Two arginines sit side by side on an exposed edge strand of this target, and any binder that lands there has to deal with their charge. Past them the same strand turns greasy, with a leucine and a phenylalanine, before it reaches a glycine. A nearby loop adds a tryptophan and a run of small residues. The protein is a TfoX/Sxy family protein from the archaeon Haloarchaeobius, and the binder is a 94-residue minibinder. Every structure and every binding outcome below was computed, not measured, and any of them could be mistaken.

Target sequence: MTVTVVESVVGAWDGVEQRRLFGHPSFTVDERLFALVDEDRLALTTLTPPEREELASLVPVEPFITEGLTAAAWAVVSLTDLDAAEPYLRASYENARRK

Starting binder: QITIIIYFKAKGKYIPKPDDDVIMNVDGKEYYIVAIKRFKLSENTYADVTIGKSLSDDTFLAYVELDEKNEEIIERAKEIVEEYAKIVESELQQ

Modelled complex:
């Protein structure tokens, strides 16, 4: 259900593939992870520190920390904030593509 | 849901982490991600195998999680994870 919302946003973007990484629905471009879904949360995995700080000025942002996986550099937002976070989801995708 | 894990040990070259600060916790031990490689299991089924290196010793794991019910495809996945683990182990010994 919640992964479907993210898929509806990124699914038409060039080169996006949905995968299951680390036990989570994940989205890659050019074999590089740019987004990961954990229940009702969305992790943006390639944001630079300035991008992460800018996003945090708009919505609550947390690191990704769970019992099975810790990724302190990822920017995690609630899917209820997807509209506000969408430019940063796009930035995460573009950052993954440049590499 | 099926989880396949193969543990192996290797001493040798330092392998840079591909995703900084991504740590898996498996059975109480922490592993950083060394590699992720995609394998085709069948016409419409893929597996993404993750290689992790223990933070505390020379142990590695090869990990995959599948949402699959077909026993032939599951068996193929087990073979692939075992084979890939052996390849990585061999490369680390060089």
């Amino acid at each position: 259900m919640t992964v479907t919302v993210v898929e509806s946003v990124v699914g038409a973007w060039d080169g996006v593939e949905q995968r299951r990484l680390f036990g989570h629905p994940s989205f890659t471009v050019d074999e590089r992870l740019f987004a990961l879904v954990d229940e009702d949360r969305l992790a943006l995995t390639t944001l630079t520190p300035p991008e992460r700080e800018e996003l945090a000025s708009l919505v609550p942002v947390e690191p990704f920390i769970t019992e099975g996986l810790t990724a302190a550099a990822w920017a995690v937002v609630s899917l209820t904030d997807l509209d506000a976070a969408e430019p940063y989801l796009r930035a995460s995708y573009e950052n993954a593509r440049r590499k | 849901q099926i989880t396949i894990i193969i543990y192996f040990k290797a001493k040798g070259k330092y392998i840079p982490k591909p995703d900084d600060d991504v740590i898996m916790n498996v059975d109480g031990k922490e592993y950083y991600i060394v590699a992720i490689k995609r394998f085709k299991l069948s016409e419409n089924t893929y597996a993404d195998v993750t290689i992790g290196k223990s933070l505390s010793d020379d142990t590695f794991l090869a990990y995959v999680e599948l949402d699959e019910k077909n026993e032939e495809i599951i068996e193929r996945a087990k073979e692939i994870v075992e084979e890939y683990a052996k390849i990585v182990e061999s490369e680390l010994q060089q």

On the target, the arginines are R19 and R20, followed by L21, F22 and G23. The loop runs from E67 through G68, L69, T70 and A71 to W74. In the starting binder, strand 2 lay along that loop: I23 and N25 made backbone hydrogen bonds with the target's T70 and G68, while V22 rested against F22, L69, A71 and W74. Strands 3, 4 and 5 covered the arginine strand, with D48 in a salt bridge to R19. Each design below changed the best version so far, called the working design.

After D48E/E65R, the binder was predicted to hold on to the target much more loosely than the working design did. D48, on strand 4, had paired with the target's R19 and touched L21; E65, on strand 5, had sat against G23. The model found no reliable placement for the variant, so there were no new contacts to read. R65 brought a positive charge towards a strand that already carried two, which may have hurt, but the two changes were not tested apart. The starting binder remained the working design.

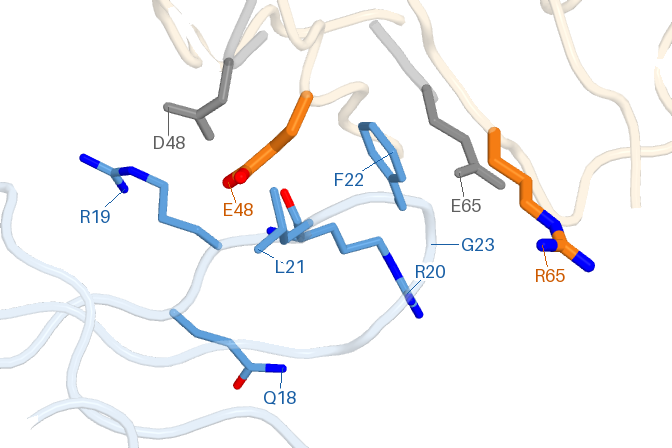
D48E/E65R, with the old side chains in gray, the new ones in orange and the target's Q18, R19, R20, L21, F22 and G23 in blue. Only one of the repeated predictions is pictured each time, with dashes for its possible hydrogen bonds; the text goes by what most predictions agree on, which may be fewer bonds.

With D21V/I23F introduced, the predicted affinity of the binder for the target fell sharply. D21, in the loop before strand 2, had only grazed T70, A71 and A72. I23, on the strand itself, had paired backbone to backbone with T70. Again the model could not place the variant reliably. Phenylalanine is bulkier than isoleucine and may have fitted poorly beside the loop, though V21 could have contributed too. Neither change was kept.

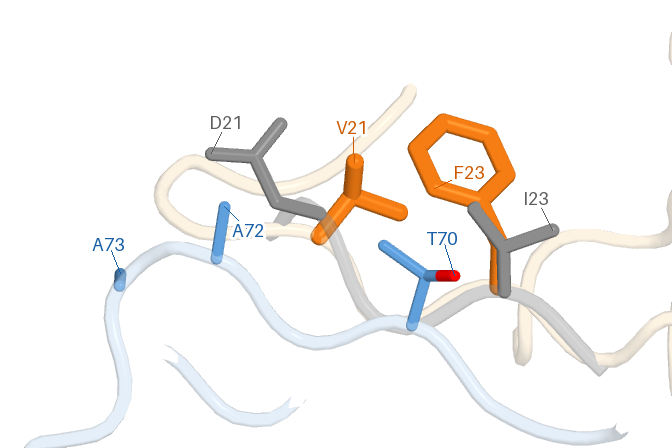
D21V/I23F beside the target's T70, A72 and A73.

The predicted consequence of Q1M was much stronger binding. Q1, in the loop at the start of the chain, had made a hydrogen bond to the target's R20, and M1 made only slight contact with it. That swap does not explain the gain. The whole binder settled differently, however: I36, on strand 3, left F22 and now rested on R19, E31 and L33, while I33 lost its own contact with F22. The new placement may be what helped. Q1M was carried forward.

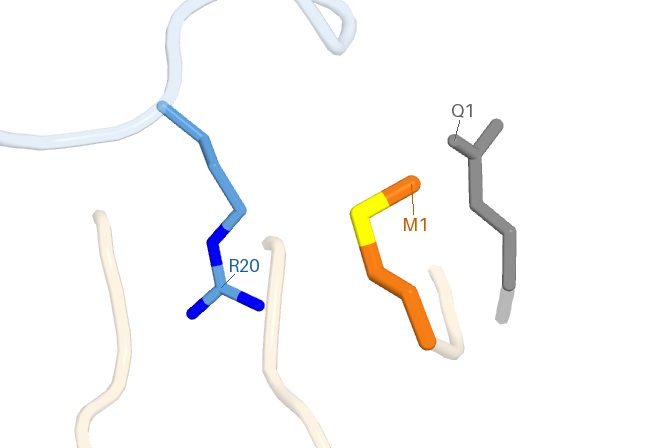
Q1M beside the target's R20.

After E65Q, the binder was predicted to hold on to the target more loosely than the working design did. In the new placement E65 lay against R20, L21 and F22, and its side chain made hydrogen bonds to the backbone of F22 and G23. Q65 kept only the one to G23. Glutamine is about the same size as glutamate but has no charge, so the likely loss was a negative group beside R20. I36 also slid from R19 and E31 towards L21. E65 stayed.

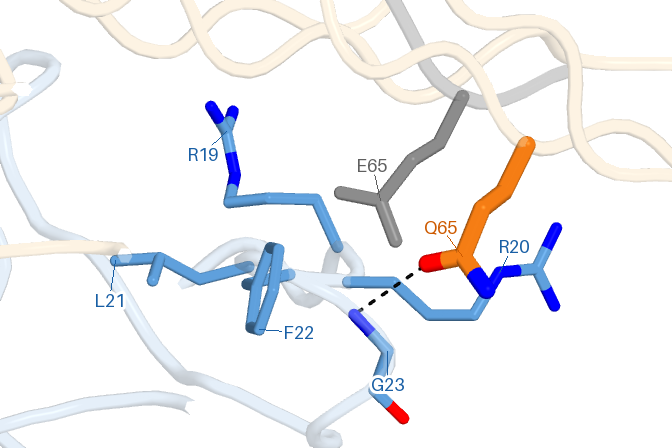
E65Q beside the target's R19, R20, L21, F22 and G23.

With N25H/D48L introduced, the predicted affinity fell by a wide margin. On strand 2, H25 kept the backbone pairing with G68 and touched more of the loop than N25 had, reaching E67, L69 and T70, with a hydrogen bond to T70. On strand 4, D48 had lain against R19 and R20 and bonded to the backbone of R20; L48 did little more than brush R20. Losing an acid beside two arginines is a plausible reason, but the pair was tested only together. Both changes were dropped.

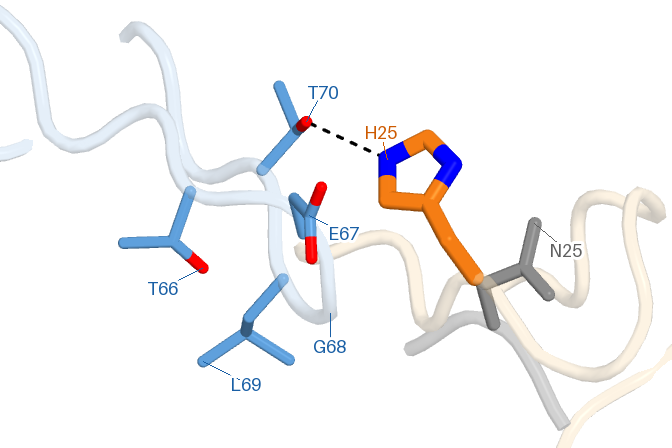
N25H beside the target's T66, E67, G68, L69 and T70.

The predicted consequence of T50F/Y63S/L66F was much weaker binding. T50, on strand 4, had made a hydrogen bond to R19 and touched L21; F50 lay on L21 and F22 instead, without that bond. On strand 5, Y63 had covered F22, and S63 reached nothing. L66 had no lasting contact with the target before or after. The variant gave up both a polar contact with R19 and an aromatic one with F22, and the test cannot say which mattered more. The working design was unchanged.

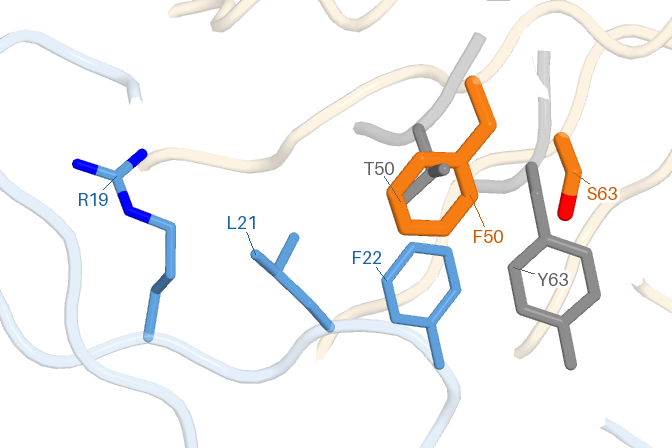
T50F and Y63S beside the target's R19, L21 and F22.

After M24A/V26G/D48S, the binder was predicted to hold on far more loosely than the working design did. M24, on strand 2, had covered F22, and V26, further along, had only skimmed it. D48 had its contacts with R19 and R20. The model gave no dependable placement. All three replacements were smaller, and S48 also lacked the acid's charge, so the variant had less to offer both the greasy and the basic parts of the strand. Which loss counted most is unknown, and none of the three was adopted.

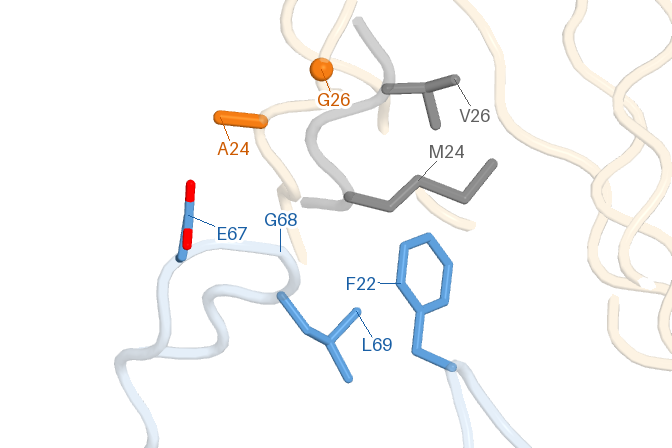
M24A and V26G, laid onto the earlier design's pose, beside the target's F22, E67, G68 and L69.

With E65D introduced, the predicted affinity held steady. D65 still lay against R20 and still bonded to the backbone of G23, though it gave up L21, F22 and the bond to F22's backbone. I36 and K37 also lost their contacts with E31. Aspartate is shorter than glutamate but carries the same charge, which may be why this change was tolerated when E65Q was not. With no clear gain, E65 was retained.

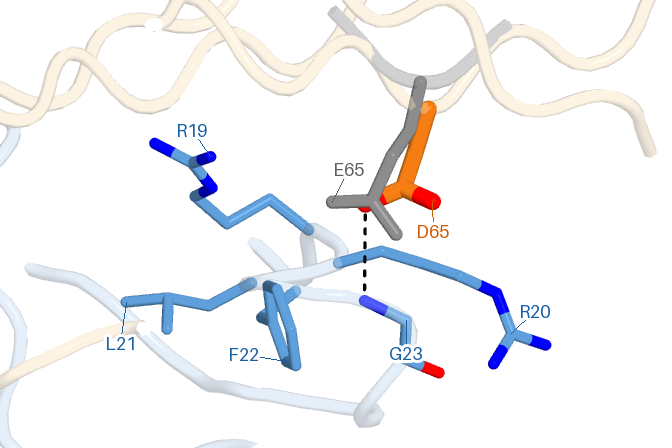
E65D beside the target's R19, R20, L21, F22 and G23.

The predicted consequence of T50Y was much weaker binding. This change was made alone, so the drop belongs to it. T50 had bonded to R19 and rested on L21, and the model could no longer place the binder with confidence once Y50 was there. A large aromatic ring probably asked for more room than this spot on strand 4 could give, which would also fit the earlier failure that included T50F. T50 stayed.

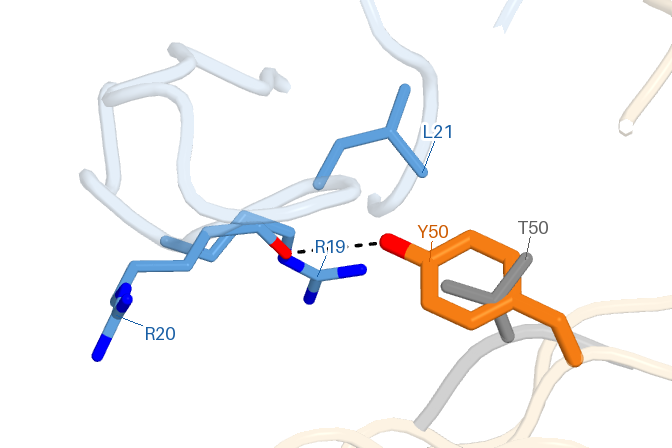
T50Y beside the target's R19, R20 and L21.

After D67N, the binder was predicted to hold on to the target about as tightly as the working design did. D67, in the loop after strand 5, had formed a salt bridge with R20, and N67 made no lasting contact at all. The lost contact would suggest a penalty, yet none was predicted. Perhaps the other acids near R20 were enough. D67 was kept.

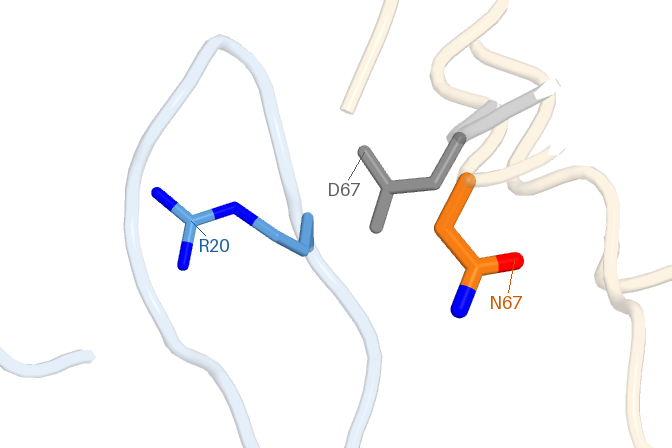
D67N beside the target's R20.

With D21P/N25Y introduced, the predicted affinity rose. P21 touched T70 and A71 as lightly as D21 had. Y25 kept the backbone pairing with G68 and its contact there, and added one with T70, while the neighbouring D20 came to rest on A73. The larger side chain at 25 covered more of the loop, which may have helped, but the pair was not separated here. Both changes joined the working design.

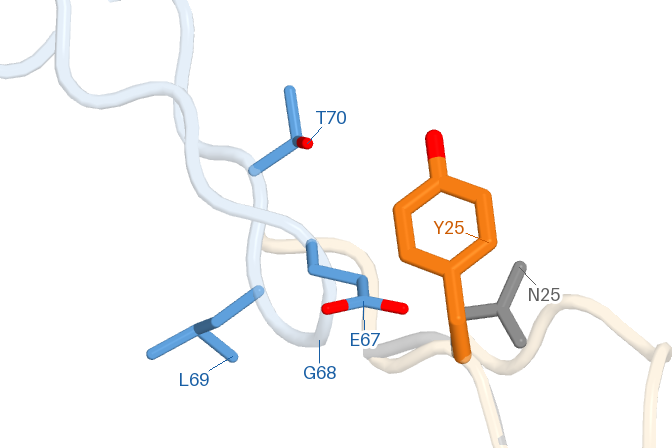
N25Y beside the target's E67, G68, L69 and T70.

The predicted consequence of I15K/D20E/Y63N was stronger binding. K15 lay away from the target, as I15 had. In the loop before strand 2, E20 kept D20's contact with A73 and added a salt bridge to R52. N63 still touched F22, as Y63 had. The new charge pairing with R52 is the clearest candidate for the gain, since glutamate reaches further than aspartate, but the three changes came as a set. All three were carried forward.

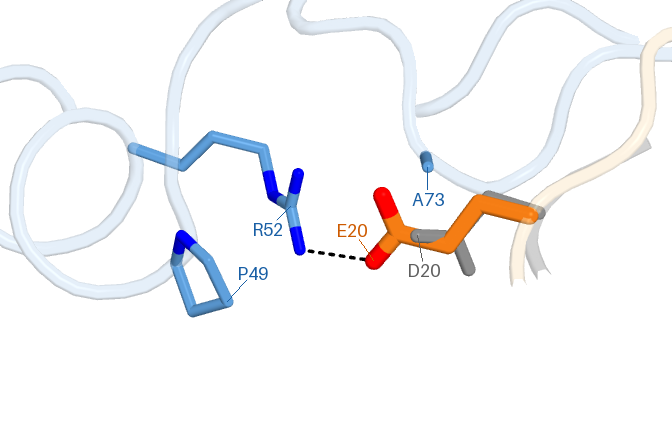
D20E beside the target's P49, R52 and A73.

After Y25S, the binder was predicted to hold on about as tightly as the working design did. S25 kept the backbone pairing with G68 and the contact there, and lost only the one with T70. A small polar residue did as well as a large aromatic one, so the shared backbone pairing may matter more than the side chain. That also weakens the case for Y25 as the source of the earlier gain. Y25 stayed.

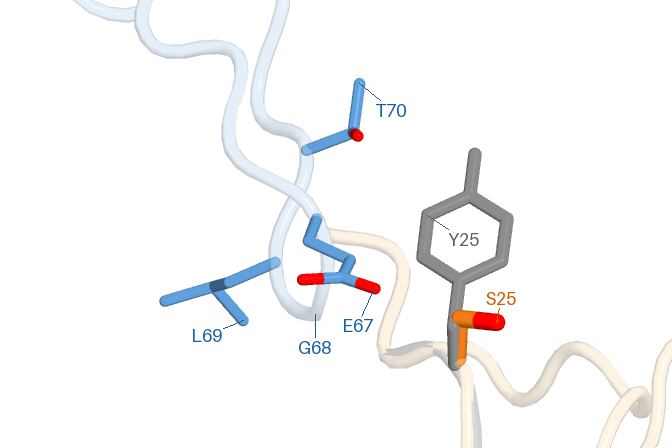
Y25S beside the target's E67, G68, L69 and T70.

With E20D/R38Y introduced, the predicted affinity dropped steeply. E20 had its salt bridge to R52. R38, on strand 3, bonded to the backbone of Q18 and lay along R19, despite sitting near the like charge of R20. The variant had no reliable placement. D20 had been present in earlier, better-placed designs, which hints that R38Y did more of the damage, but this test did not isolate it. Both changes were rejected.

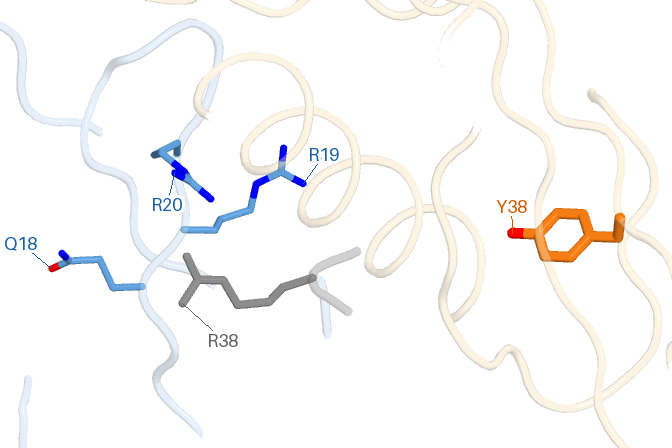
R38Y, laid onto the earlier design's pose, beside the target's Q18, R19 and R20.

The predicted consequence of Y25F/I36P/S42G was much weaker binding. F25 shifted its backbone pairing from G68 to T70. P36 made a backbone hydrogen bond to R19 and touched R19 and L21, but lost I36's contacts with E31 and L33. S42 and G42 were both clear of the target. K37 lost its salt bridge to E31, and V22 lost L69. Proline is generally a poor fit inside a strand, so I36P is a likely contributor, though not a proven one. None was kept.

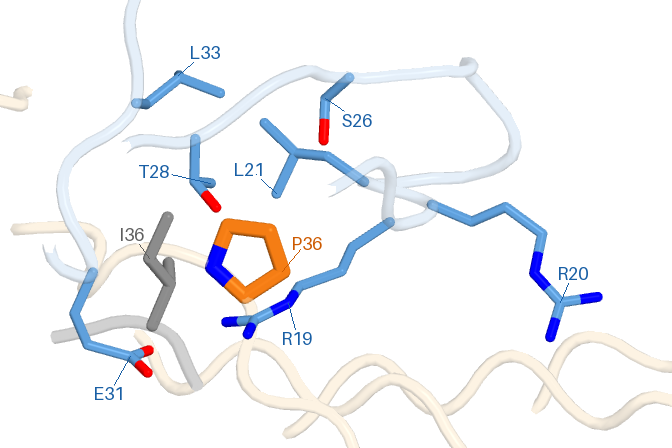
I36P beside the target's R19, R20, L21, S26, T28, E31 and L33.

After E65N, the binder was predicted to hold on much more loosely than the working design did. N65 kept the backbone hydrogen bond to R20, the contact with R20 and the bond to G23's backbone, but lost F22. I36 also moved off R19, E31 and L33 onto L21. Asparagine is close to aspartate in size but uncharged, so this result, like the one for E65Q, is consistent with a need for negative charge here. E65 stayed again.

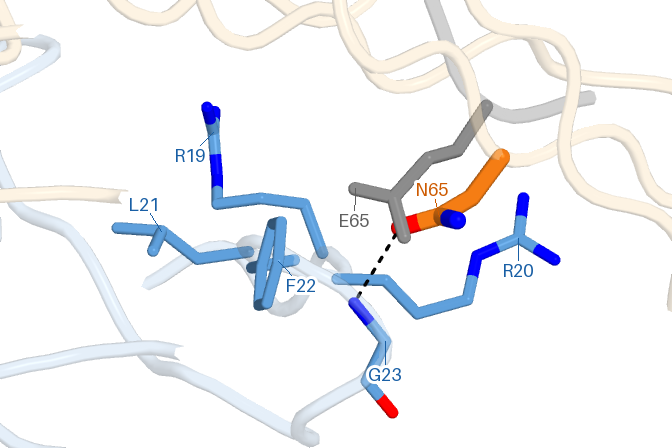
E65N beside the target's R19, R20, L21, F22 and G23.

With A35T/I36T introduced, the predicted affinity fell. Residue 35 faced away from the target in both versions. T36 gained hydrogen bonds to R19 through its backbone and side chain and touched L21, but it gave up E31 and L33. K37 lost E31, and R38 lost its bond to Q18's backbone. Threonine is smaller and more polar than isoleucine, and the lost greasy contact may have outweighed the new bonds. The changes were not adopted.

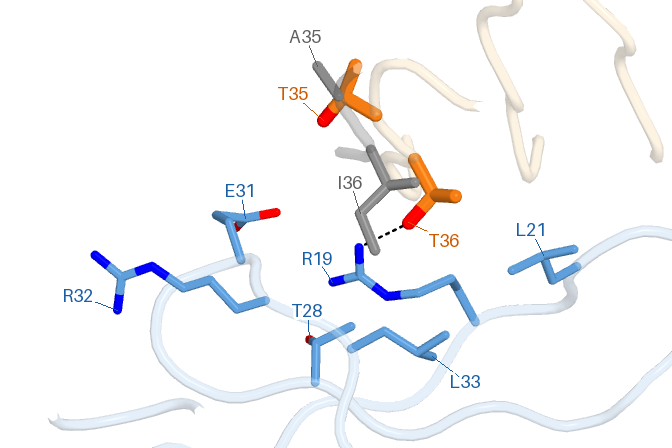
A35T/I36T beside the target's R19, L21, T28, E31, R32 and L33.

The best design overall was therefore the one that combined Q1M, D21P/N25Y and I15K/D20E/Y63N. It was predicted to bind much more strongly than the starting binder.

Final binder: MITIIIYFKAKGKYKPKPDEPVIMYVDGKEYYIVAIKRFKLSENTYADVTIGKSLSDDTFLANVELDEKNEEIIERAKEIVEEYAKIVESELQQ

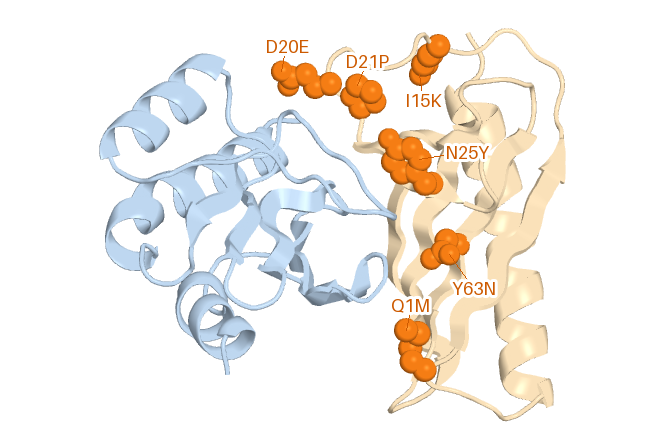
The whole final complex, with the target in pale blue, the binder in pale orange and the side chains that differ from the start shown as orange spheres.

What this target seems to want, first of all, is negative charge facing R19 and R20. Position 65 gives the best evidence: aspartate was predicted to serve about as well as glutamate, while the uncharged glutamine and asparagine were both worse. Position 48 points the same way, since every design that replaced its aspartate lost ground, but always alongside other changes, and one of those replacements was glutamate. Not every acid is essential, because D67 could become asparagine at no predicted cost.

At position 50 the predictions favor a small polar residue such as threonine, which can bond to R19, and they advise against large aromatics. Position 36 appears to want a greasy, strand-friendly side chain like isoleucine against R19, E31 and L33; proline and threonine both came out worse, though in company. R38 and M24 look worth keeping for their contacts with Q18 and R19, and with F22, but neither was tested alone.

Along the loop, the backbone pairing of I23 and position 25 with T70 and G68 looks like the part to protect. The side chain at 25 has more freedom, since serine matched tyrosine. Next to it, a glutamate at position 20 can reach R52, a promising contact whose separate value is still unsettled. At position 1, methionine was favored over glutamine, apparently through a shift of the whole binder, a reminder that one change can matter far from where it is made.